# Nanobody edits at a helical site on an MSMEG_0570 family protein

The target is an MSMEG_0570 family protein from an unclassified *Picosynechococcus*, possibly one domain of a longer chain. The site is largely helical and mixes polar, charged and hydrophobic side chains. The binder is a 125-residue nanobody, numbered sequentially rather than by an antibody scheme.

Target sequence: MPAVTFDIVWPDGSQDQFYSPSTVVHDYFQAGQYYGLTDFVHRSQTALTLASKRVEQRYGRPCSLALKQLQYIEQKANKFTDQPKAQVRILADDTEFD

Starting nanobody: QVQLVESGGGVVQPGRSLRLSCAASGSIDIINIMGWYRQAPGKQRELVASIPVYLRLTNYADSVKGRFTISRDNSKNTMYLQMNSLKPEDTAVYYCYAAQLVDPKGPYLDYYKYWGQGTQVTVSS

Here is the predicted structure of the unmutated complex.
């Protein structure tokens, strides 16, 4: 499965690259869309877990990069839990479809 | 398939404490939220507390704030409800629940909920 990458903007304006080992992430996020903090985290958790399971089904092991991504998202998102209207934006970037 | 098993209920005097546990098993890796509901005799089931798996955004019913604390032990897939300063009004069957995101394409998050069998908490005066 081709890996998917796209950029995101956190509520403080900082940018990160979102990595997924599977295109299943396209079911959970749309380019250009804003997601509330809880919404973003729940979609990320579900999408990356499913992506890791697809890797495990093909290669016999979970995807360590997907699990590291989840750990990073947990750390970063929890910096914004005191902001009731915090949003994360998915950037519209053609590289996200590689 | 998620299975939830509660424990820790019982009969206690007002002002005392209980700790409820909820052990989760099965396909638990895609569970987004866990928490507790309760149902008192003659009342509808009400949310007591909830905790997202990856966010430190616990929610509590107003009637339990400052007295109850929800927590999770990631290593054991177990959730806890510490219930302090118990009142007769806390008497209810307490249900553990777990919620899983099921439809990512709608404008709102849509969750499927799994429920435990419930554990009785009785606070007798």
């Amino acid at each position: 499965m081709p890996a998917v990458t796209f950029d995101i903007v956190w509520p403080d304006g900082s940018q990160d690259q979102f990595y997924s080992p599977s295109t299943v992430v396209h079911d959970y996020f749309q380019a250009g869309q804003y997601y509330g903090l809880t919404d973003f985290v729940h979609r990320s958790q579900t999408a990356l877990t499913l992506a890791s399971k697809r890797v495990e089904q093909r290669y016999g092991r979970p995807c360590s990069l997907a699990l590291k991504q989840l750990q990073y998202i947990e750390q970063k998102a929890n910096k914004f839990t005191d902001q009731p209207k915090a949003q994360v934006r998915i950037l519209a970037d053609d590289t996200e479809f590689d | 398939q998620v299975q939830l098993v509660e424990s820790g209920g019982g009969v206690v005097q007002p002002g005392r404490s209980l700790r409820l546990s909820c052990a989760a098993s099965g396909s638990i890796d895609i569970i987004n939220i866990m928490g507790w509901y309760r149902q008192a005799p003659g009342k509808q089931r009400e949310l007591v507390a909830s905790i997202p798996v990856y966010l430190r955004l616990t929610n509590y019913a107003d009637s339990v704030k400052g007295r109850f604390t929800i927590s999770r032990d990631n290593s054991k897939n177990t959730m806890y409800l510490q219930m302090n300063s118990l009142k007769p009004e806390d008497t209810a069957v307490y249900y553990c629940y777990a919620a899983q995101l099921v439809d990512p394409k709608g404008p709102y998050l849509d969750y499927y909920k799994y429920w435990g069998q419930g554990t009785q908490v009785t606070v007798s005066s």

Initially, the nanobody's CDR1 loop lies along target residues His42 to Lys53. CDR2 reaches from target Thr38 and Val41 to Glu74, Asn78 and Thr81, while CDR3 meets Tyr28, Asp39, His42 and Arg43.

Every structure and outcome here is computed, with no laboratory measurement behind it. All edits are in the nanobody, and each design is compared with the best so far, called the parent sequence.

## Design 1: Leu101→Met

The prediction for Leu101→Met is a large loss of binding. In the parent sequence, this CDR3 leucine rests against target Tyr28 and Arg43. With methionine, the complex cannot be modelled reliably. Both side chains are hydrophobic, so the branched, less flexible shape of leucine may be what matters. Leucine stays.

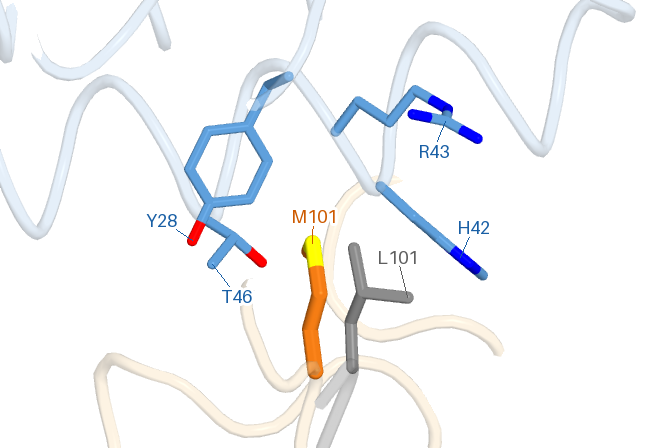
Leu101→Met overlaid on the parent pose, with the old side chain gray, the new one orange, and target Tyr28, His42, Arg43 and Thr46 blue. Each close-up shows one of several predicted models, with close polar atoms joined by dashes; some don't hold up in repeat predictions, and the text doesn't count them.

## Design 2: Lys105→Arg

Versus the parent sequence, Lys105→Arg is predicted to bind far worse. The CDR3 lysine only grazes target Asp27, and the arginine variant finds no dependable placement. The positive charge is preserved, and so slight a contact does not explain the loss. The edit is dropped.

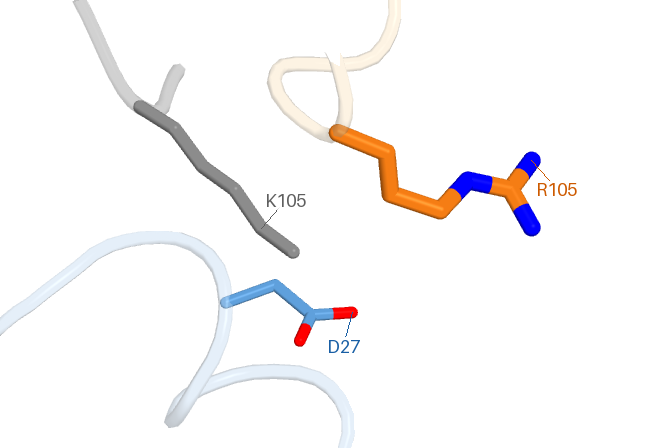
Lys105→Arg overlaid on the parent pose, beside target Asp27.

## Design 3: Tyr111→Ile

Under Tyr111→Ile, predicted binding to the target is much worse. Tyr111 in CDR3 hydrogen-bonds to target His42, and without it the binding geometry becomes uncertain. Isoleucine has neither the hydroxyl nor the reach of the aromatic ring, and either could be the missing feature. Tyrosine is retained.

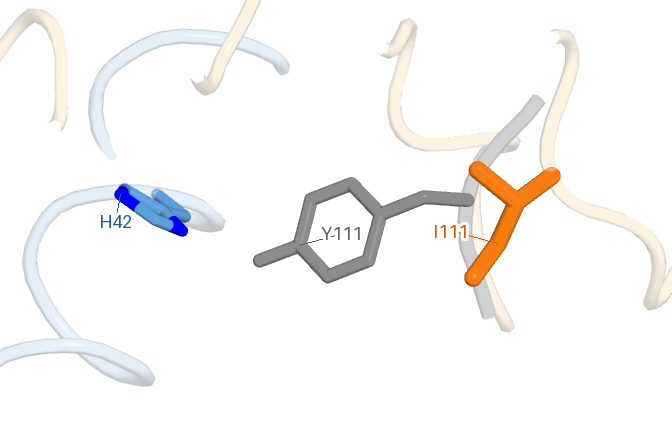
Tyr111→Ile overlaid on the parent pose, beside target His42.

## Design 4: Val102→Glu

For Val102→Glu, the computed result is sharply reduced binding. This CDR3 valine makes no consistent contact with the target, yet the glutamate variant cannot be placed with confidence. The contacts offer no explanation, although valine may help to shape the loop. The edit is discarded.

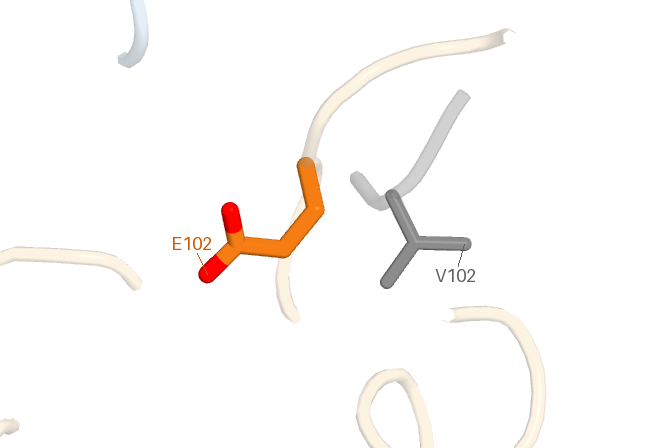
Val102→Glu overlaid on the parent pose, with no target residue near enough to be drawn.

## Design 5: Arg56→Lys

Relative to the parent sequence, Arg56→Lys is predicted to bind better. Either residue at this CDR2 position lies against target Asn78 and hydrogen-bonds to it through the backbone. Elsewhere, binder Leu55 gains contact with target Leu37, while binder Ile30 loses its packing against Thr49. With the local contacts unchanged, the source of the gain is unclear. This design becomes the parent sequence.

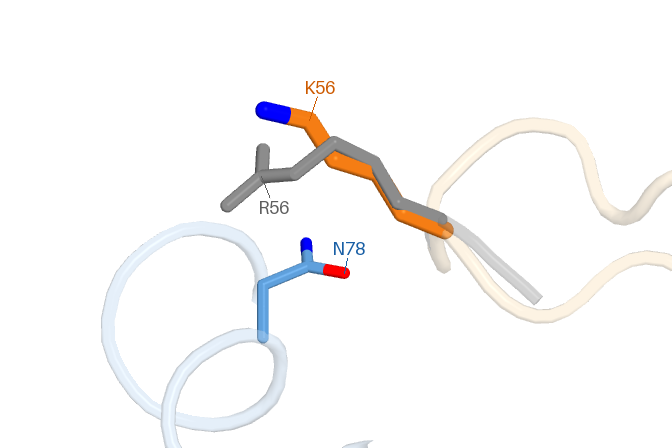
Arg56→Lys beside target Asn78.

## Design 6: Ile30→Leu

With Ile30→Leu, modelled binding to the target improves. The CDR1 isoleucine only brushes target Gln45, Thr49 and Lys53, whereas leucine settles against Thr46, Thr49, Leu50 and Lys53. Leucine branches one carbon farther from the backbone, which probably lets it reach the nonpolar surface formed by target Leu50, the threonine methyl groups and the lysine's hydrocarbon chain. The edit is carried forward.

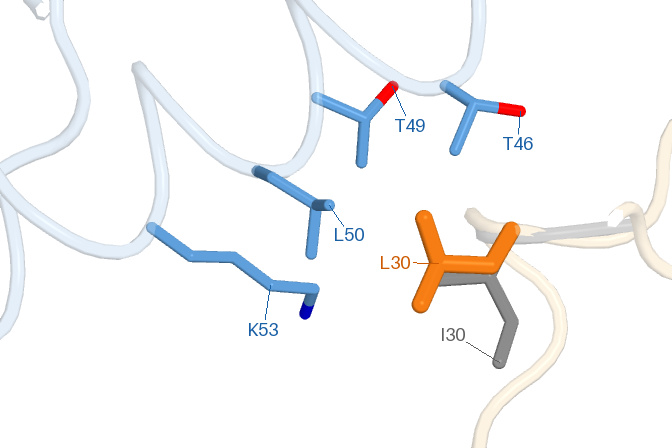
Ile30→Leu among target Thr46, Thr49, Leu50 and Lys53.

## Design 7: Val53→Thr + Tyr54→Arg + Asp103→Gly + Pro104→Ala

The prediction for Val53→Thr + Tyr54→Arg + Asp103→Gly + Pro104→Ala is enhanced binding. In CDR2, Val53 only skims target Gln45, while the similarly sized threonine hydrogen-bonds to it. Arg54 keeps the tyrosine's packing against target Gln45, Leu70 and Glu74 and its backbone hydrogen bond to Asn78. Its positive charge adds a salt bridge with Glu74.

In CDR3, Gly103 lightly touches target Tyr28, where aspartate had no stable contact. Ala104 keeps the proline's contact with Tyr28 but not that with Asp27. Binder Gly106 gains a backbone hydrogen bond to target Arg43, perhaps because the loop is freer, and binder Leu30 loses contact with Thr46. The new polar bonds plausibly help, but no single edit can be credited. All four enter the parent sequence.

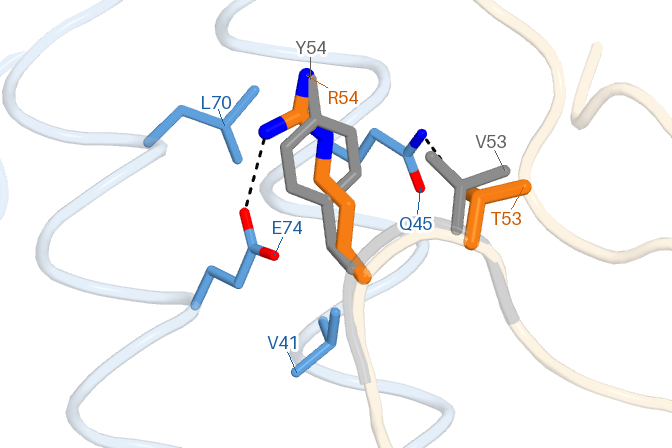
Tyr54→Arg and Val53→Thr with target Val41, Gln45, Leu70 and Glu74.

## Design 8: Ile33→Val

Versus the parent sequence, Ile33→Val is expected to bind about equally well. The CDR1 isoleucine leans on target His42, which valine, one carbon shorter, hardly reaches. That packing appears to contribute little. The parent sequence is unchanged.

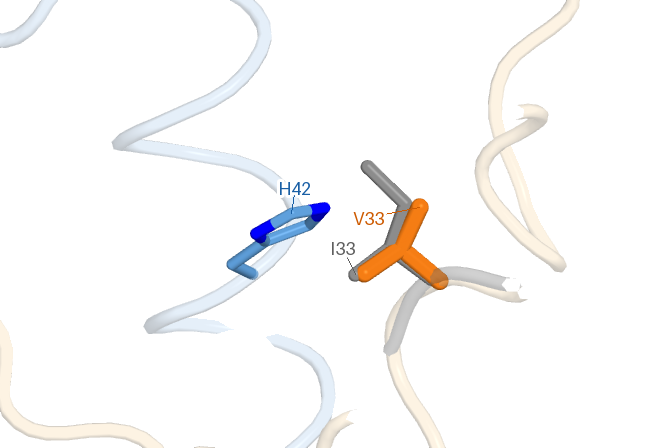
Ile33→Val beside target His42.

## Design 9: Asn32→Tyr

Under Asn32→Tyr, predicted binding to the target falls steeply. Asn32 in CDR1 sits against target His42 and hydrogen-bonds to its backbone, as well as to Gln45 and Thr46. The tyrosine variant yields no reliable complex. A small amide can donate and accept hydrogen bonds at close range, an arrangement that a bulky ring probably cannot reproduce. Asparagine stays.

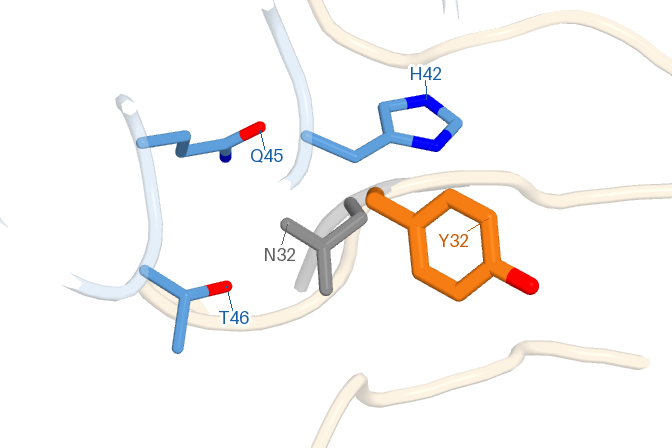
Asn32→Tyr with target His42, Gln45 and Thr46.

## Design 10: Pro107→Asn

For Pro107→Asn, the computed result is essentially unchanged binding. The CDR3 proline grazes target Arg43, and asparagine makes equally faint contacts with target Gln33, Tyr34, Asp39 and Arg43. Being near more residues seems to add nothing without firm packing or a hydrogen bond. The edit is not adopted.

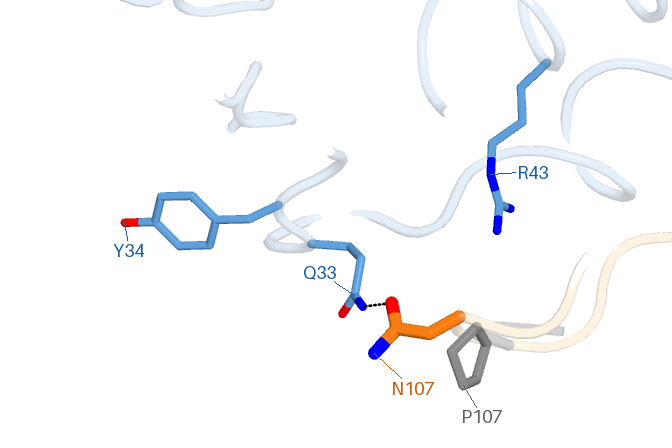
Pro107→Asn near target Gln33, Tyr34 and Arg43.

## Design 11: Leu55→Ile

Compared with the parent sequence, Leu55→Ile is predicted to bind much worse. This CDR2 leucine nestles among target Leu37, Thr38, Ala77, Asn78 and Thr81, whereas isoleucine packs only against Val41. Binder Ile31 also loses its backbone hydrogen bond to Gln45, and Arg54 loses its packing against Gln45 and Leu70. Binder Thr53 gains a backbone bond to Gln45. Branching next to the backbone probably fits this pocket poorly and displaces neighbouring residues. Leucine is kept.

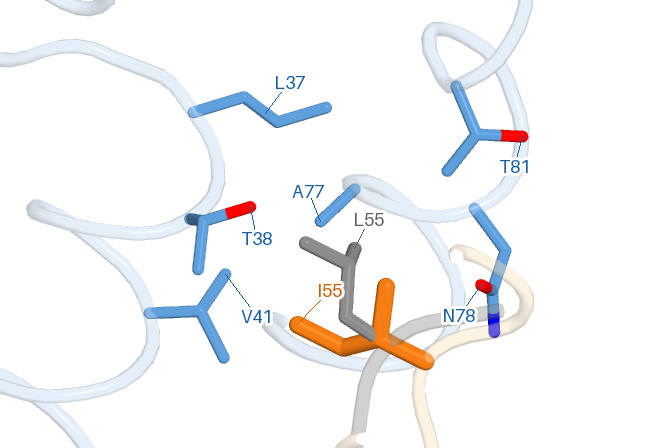
Leu55→Ile among target Leu37, Thr38, Val41, Ala77, Asn78 and Thr81.

## Design 12: Leu30→Phe + Gly103→Ser + Ala104→Tyr + Leu109→Ala

With Leu30→Phe + Gly103→Ser + Ala104→Tyr + Leu109→Ala, modelled binding to the target is worse. Phe30 covers the same target residues as leucine: Thr49, Leu50 and Lys53. Ser103 loses the glycine's light touch on target Tyr28, while Tyr104 retains contact with Tyr28 and adds Asp27. Leu109 lies against target Arg43, but alanine only brushes Arg43 and Asp39.

Elsewhere, binder Asp29 shifts its packing from Thr49 to Lys53, and Tyr111 gains packing against His42. Shortening residue 109 is a plausible cost, but the four effects cannot be separated. None of the edits is kept.

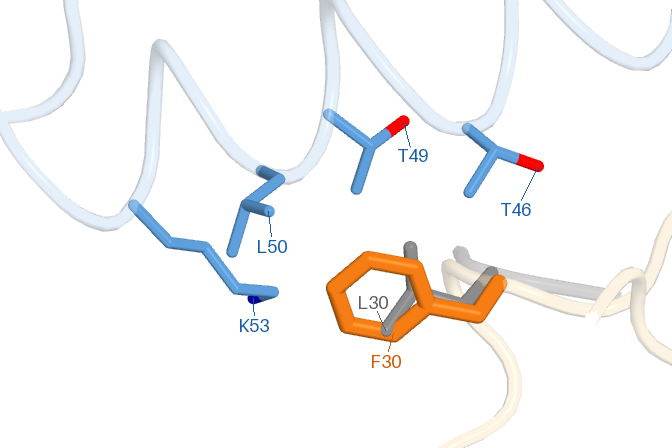
Leu30→Phe with target Thr46, Thr49, Leu50 and Lys53.

## Design 13: Asn32→Gln + Arg54→Thr + Val102→Lys + Pro107→Asp

The prediction for Asn32→Gln + Arg54→Thr + Val102→Lys + Pro107→Asp is a large loss of binding. No trustworthy arrangement of the complex emerges. Glutamine lengthens the amide that bonds to target His42, Gln45 and Thr46, and threonine cannot form the arginine's salt bridge with Glu74. The other two edits add charges where the parent sequence only grazes target Tyr28 and Arg43. Positions 32 and 102 have each proved sensitive alone, so several causes are possible. The set is discarded.

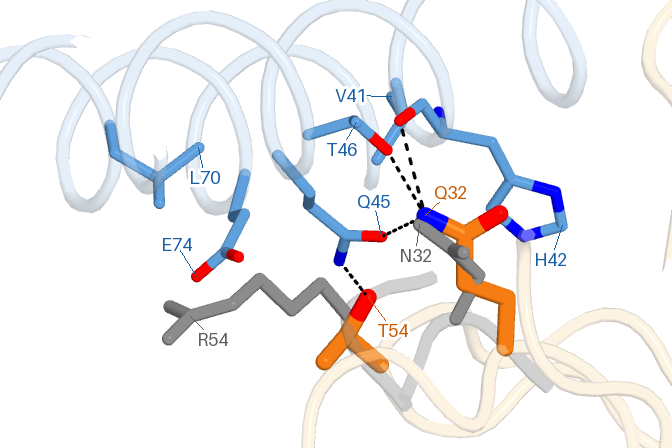
Arg54→Thr and Asn32→Gln with target Val41, His42, Gln45, Thr46, Leu70 and Glu74.

## Design 14: Val102→Tyr

Versus the parent sequence, Val102→Tyr is predicted to bind far worse. Valine only just reaches target Tyr28, and tyrosine makes no lasting contact. The nanobody shifts on the target: binder Ile31 and Thr53 lose their hydrogen bonds to Gln45, and Asp29 comes away from Thr49. Together with the glutamate and lysine variants, this suggests that a compact residue here supports the binding geometry indirectly. Valine stays.

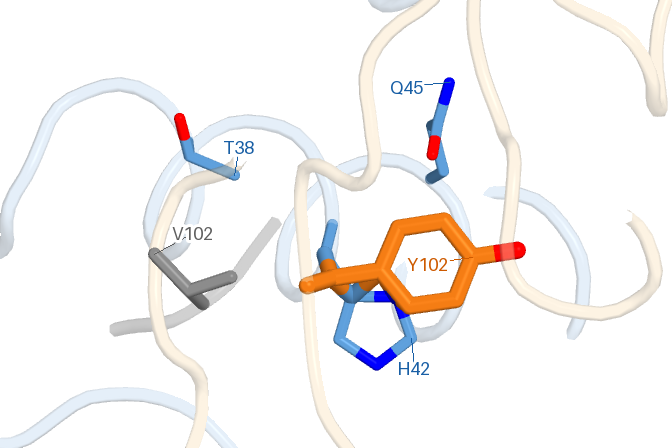
Val102→Tyr, with the parent binder overlaid on the new pose, and target Thr38, His42 and Gln45.

## Design 15: Lys56→Ser

Under Lys56→Ser, predicted binding to the target is about the same. The backbone hydrogen bond to target Asn78 persists, and serine replaces the lysine's packing with another hydrogen bond to that residue. Neither a long side chain nor a positive charge seems necessary here. The parent sequence keeps lysine.

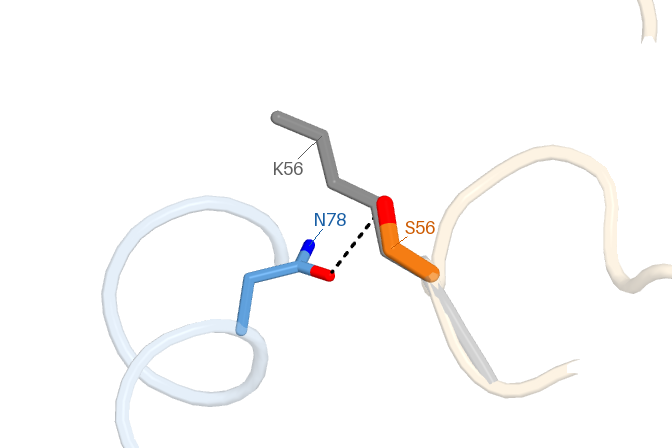
Lys56→Ser beside target Asn78.

## Design 16: Lys56→Arg

For Lys56→Arg, the computed result is no appreciable change in binding. Restoring the original residue preserves both the packing and the backbone hydrogen bond at target Asn78. The advantage of lysine in design 5 therefore does not recur, and may have depended on the earlier sequence or on variation between predictions. Lysine remains.

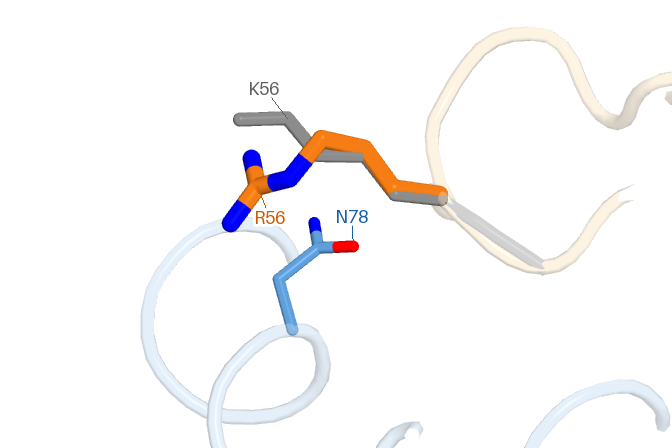
Lys56→Arg beside target Asn78.

## Final design and what the predictions favor

The best overall is design 7, which carries Ile30→Leu + Val53→Thr + Tyr54→Arg + Arg56→Lys + Asp103→Gly + Pro104→Ala. Its interface is modelled confidently, and it is predicted to bind far better than the starting nanobody.

Final nanobody: QVQLVESGGGVVQPGRSLRLSCAASGSIDLINIMGWYRQAPGKQRELVASIPTRLKLTNYADSVKGRFTISRDNSKNTMYLQMNSLKPEDTAVYYCYAAQLVGAKGPYLDYYKYWGQGTQVTVSS

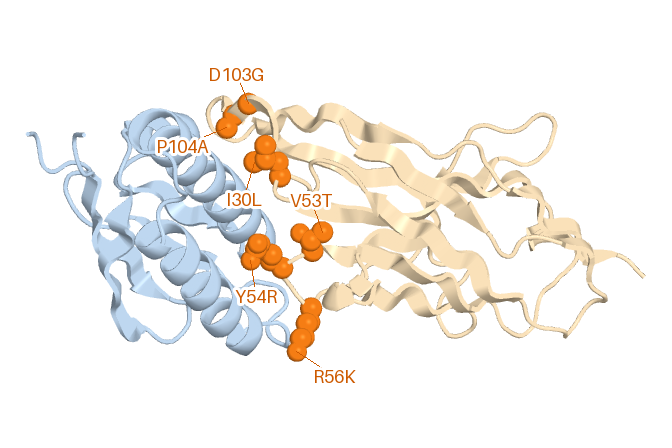
The final complex, with the target pale blue, the binder pale orange, and side chains that differ from the start as orange spheres.

The predictions favor a close hydrogen-bond network around target His42, Gln45 and Thr46, supplied by the binder's small Asn32 amide, the Ile31 backbone, Thr53 and Tyr111. Around it, they favor leucine at three binder positions: 30 against target Thr49, Leu50 and Lys53; 55 in the pocket between Leu37 and Ala77; and 101 against Tyr28 and Arg43. Complementary charges pair binder Asp29 with target Lys53 and Arg54 with Glu74, although neither pair is tested alone. Gly103 and Ala104 are likewise supported only as part of a group.

Binder position 56 bonds to Asn78 through its backbone and accepts lysine, arginine or serine, while position 33 tolerates valine and 107 tolerates asparagine. The predictions argue against enlarging Asn32, replacing Tyr111 with isoleucine, or putting a large or charged residue at 102. Conservative swaps also need caution, since Leu55→Ile, Leu101→Met and Lys105→Arg each carry a large predicted cost.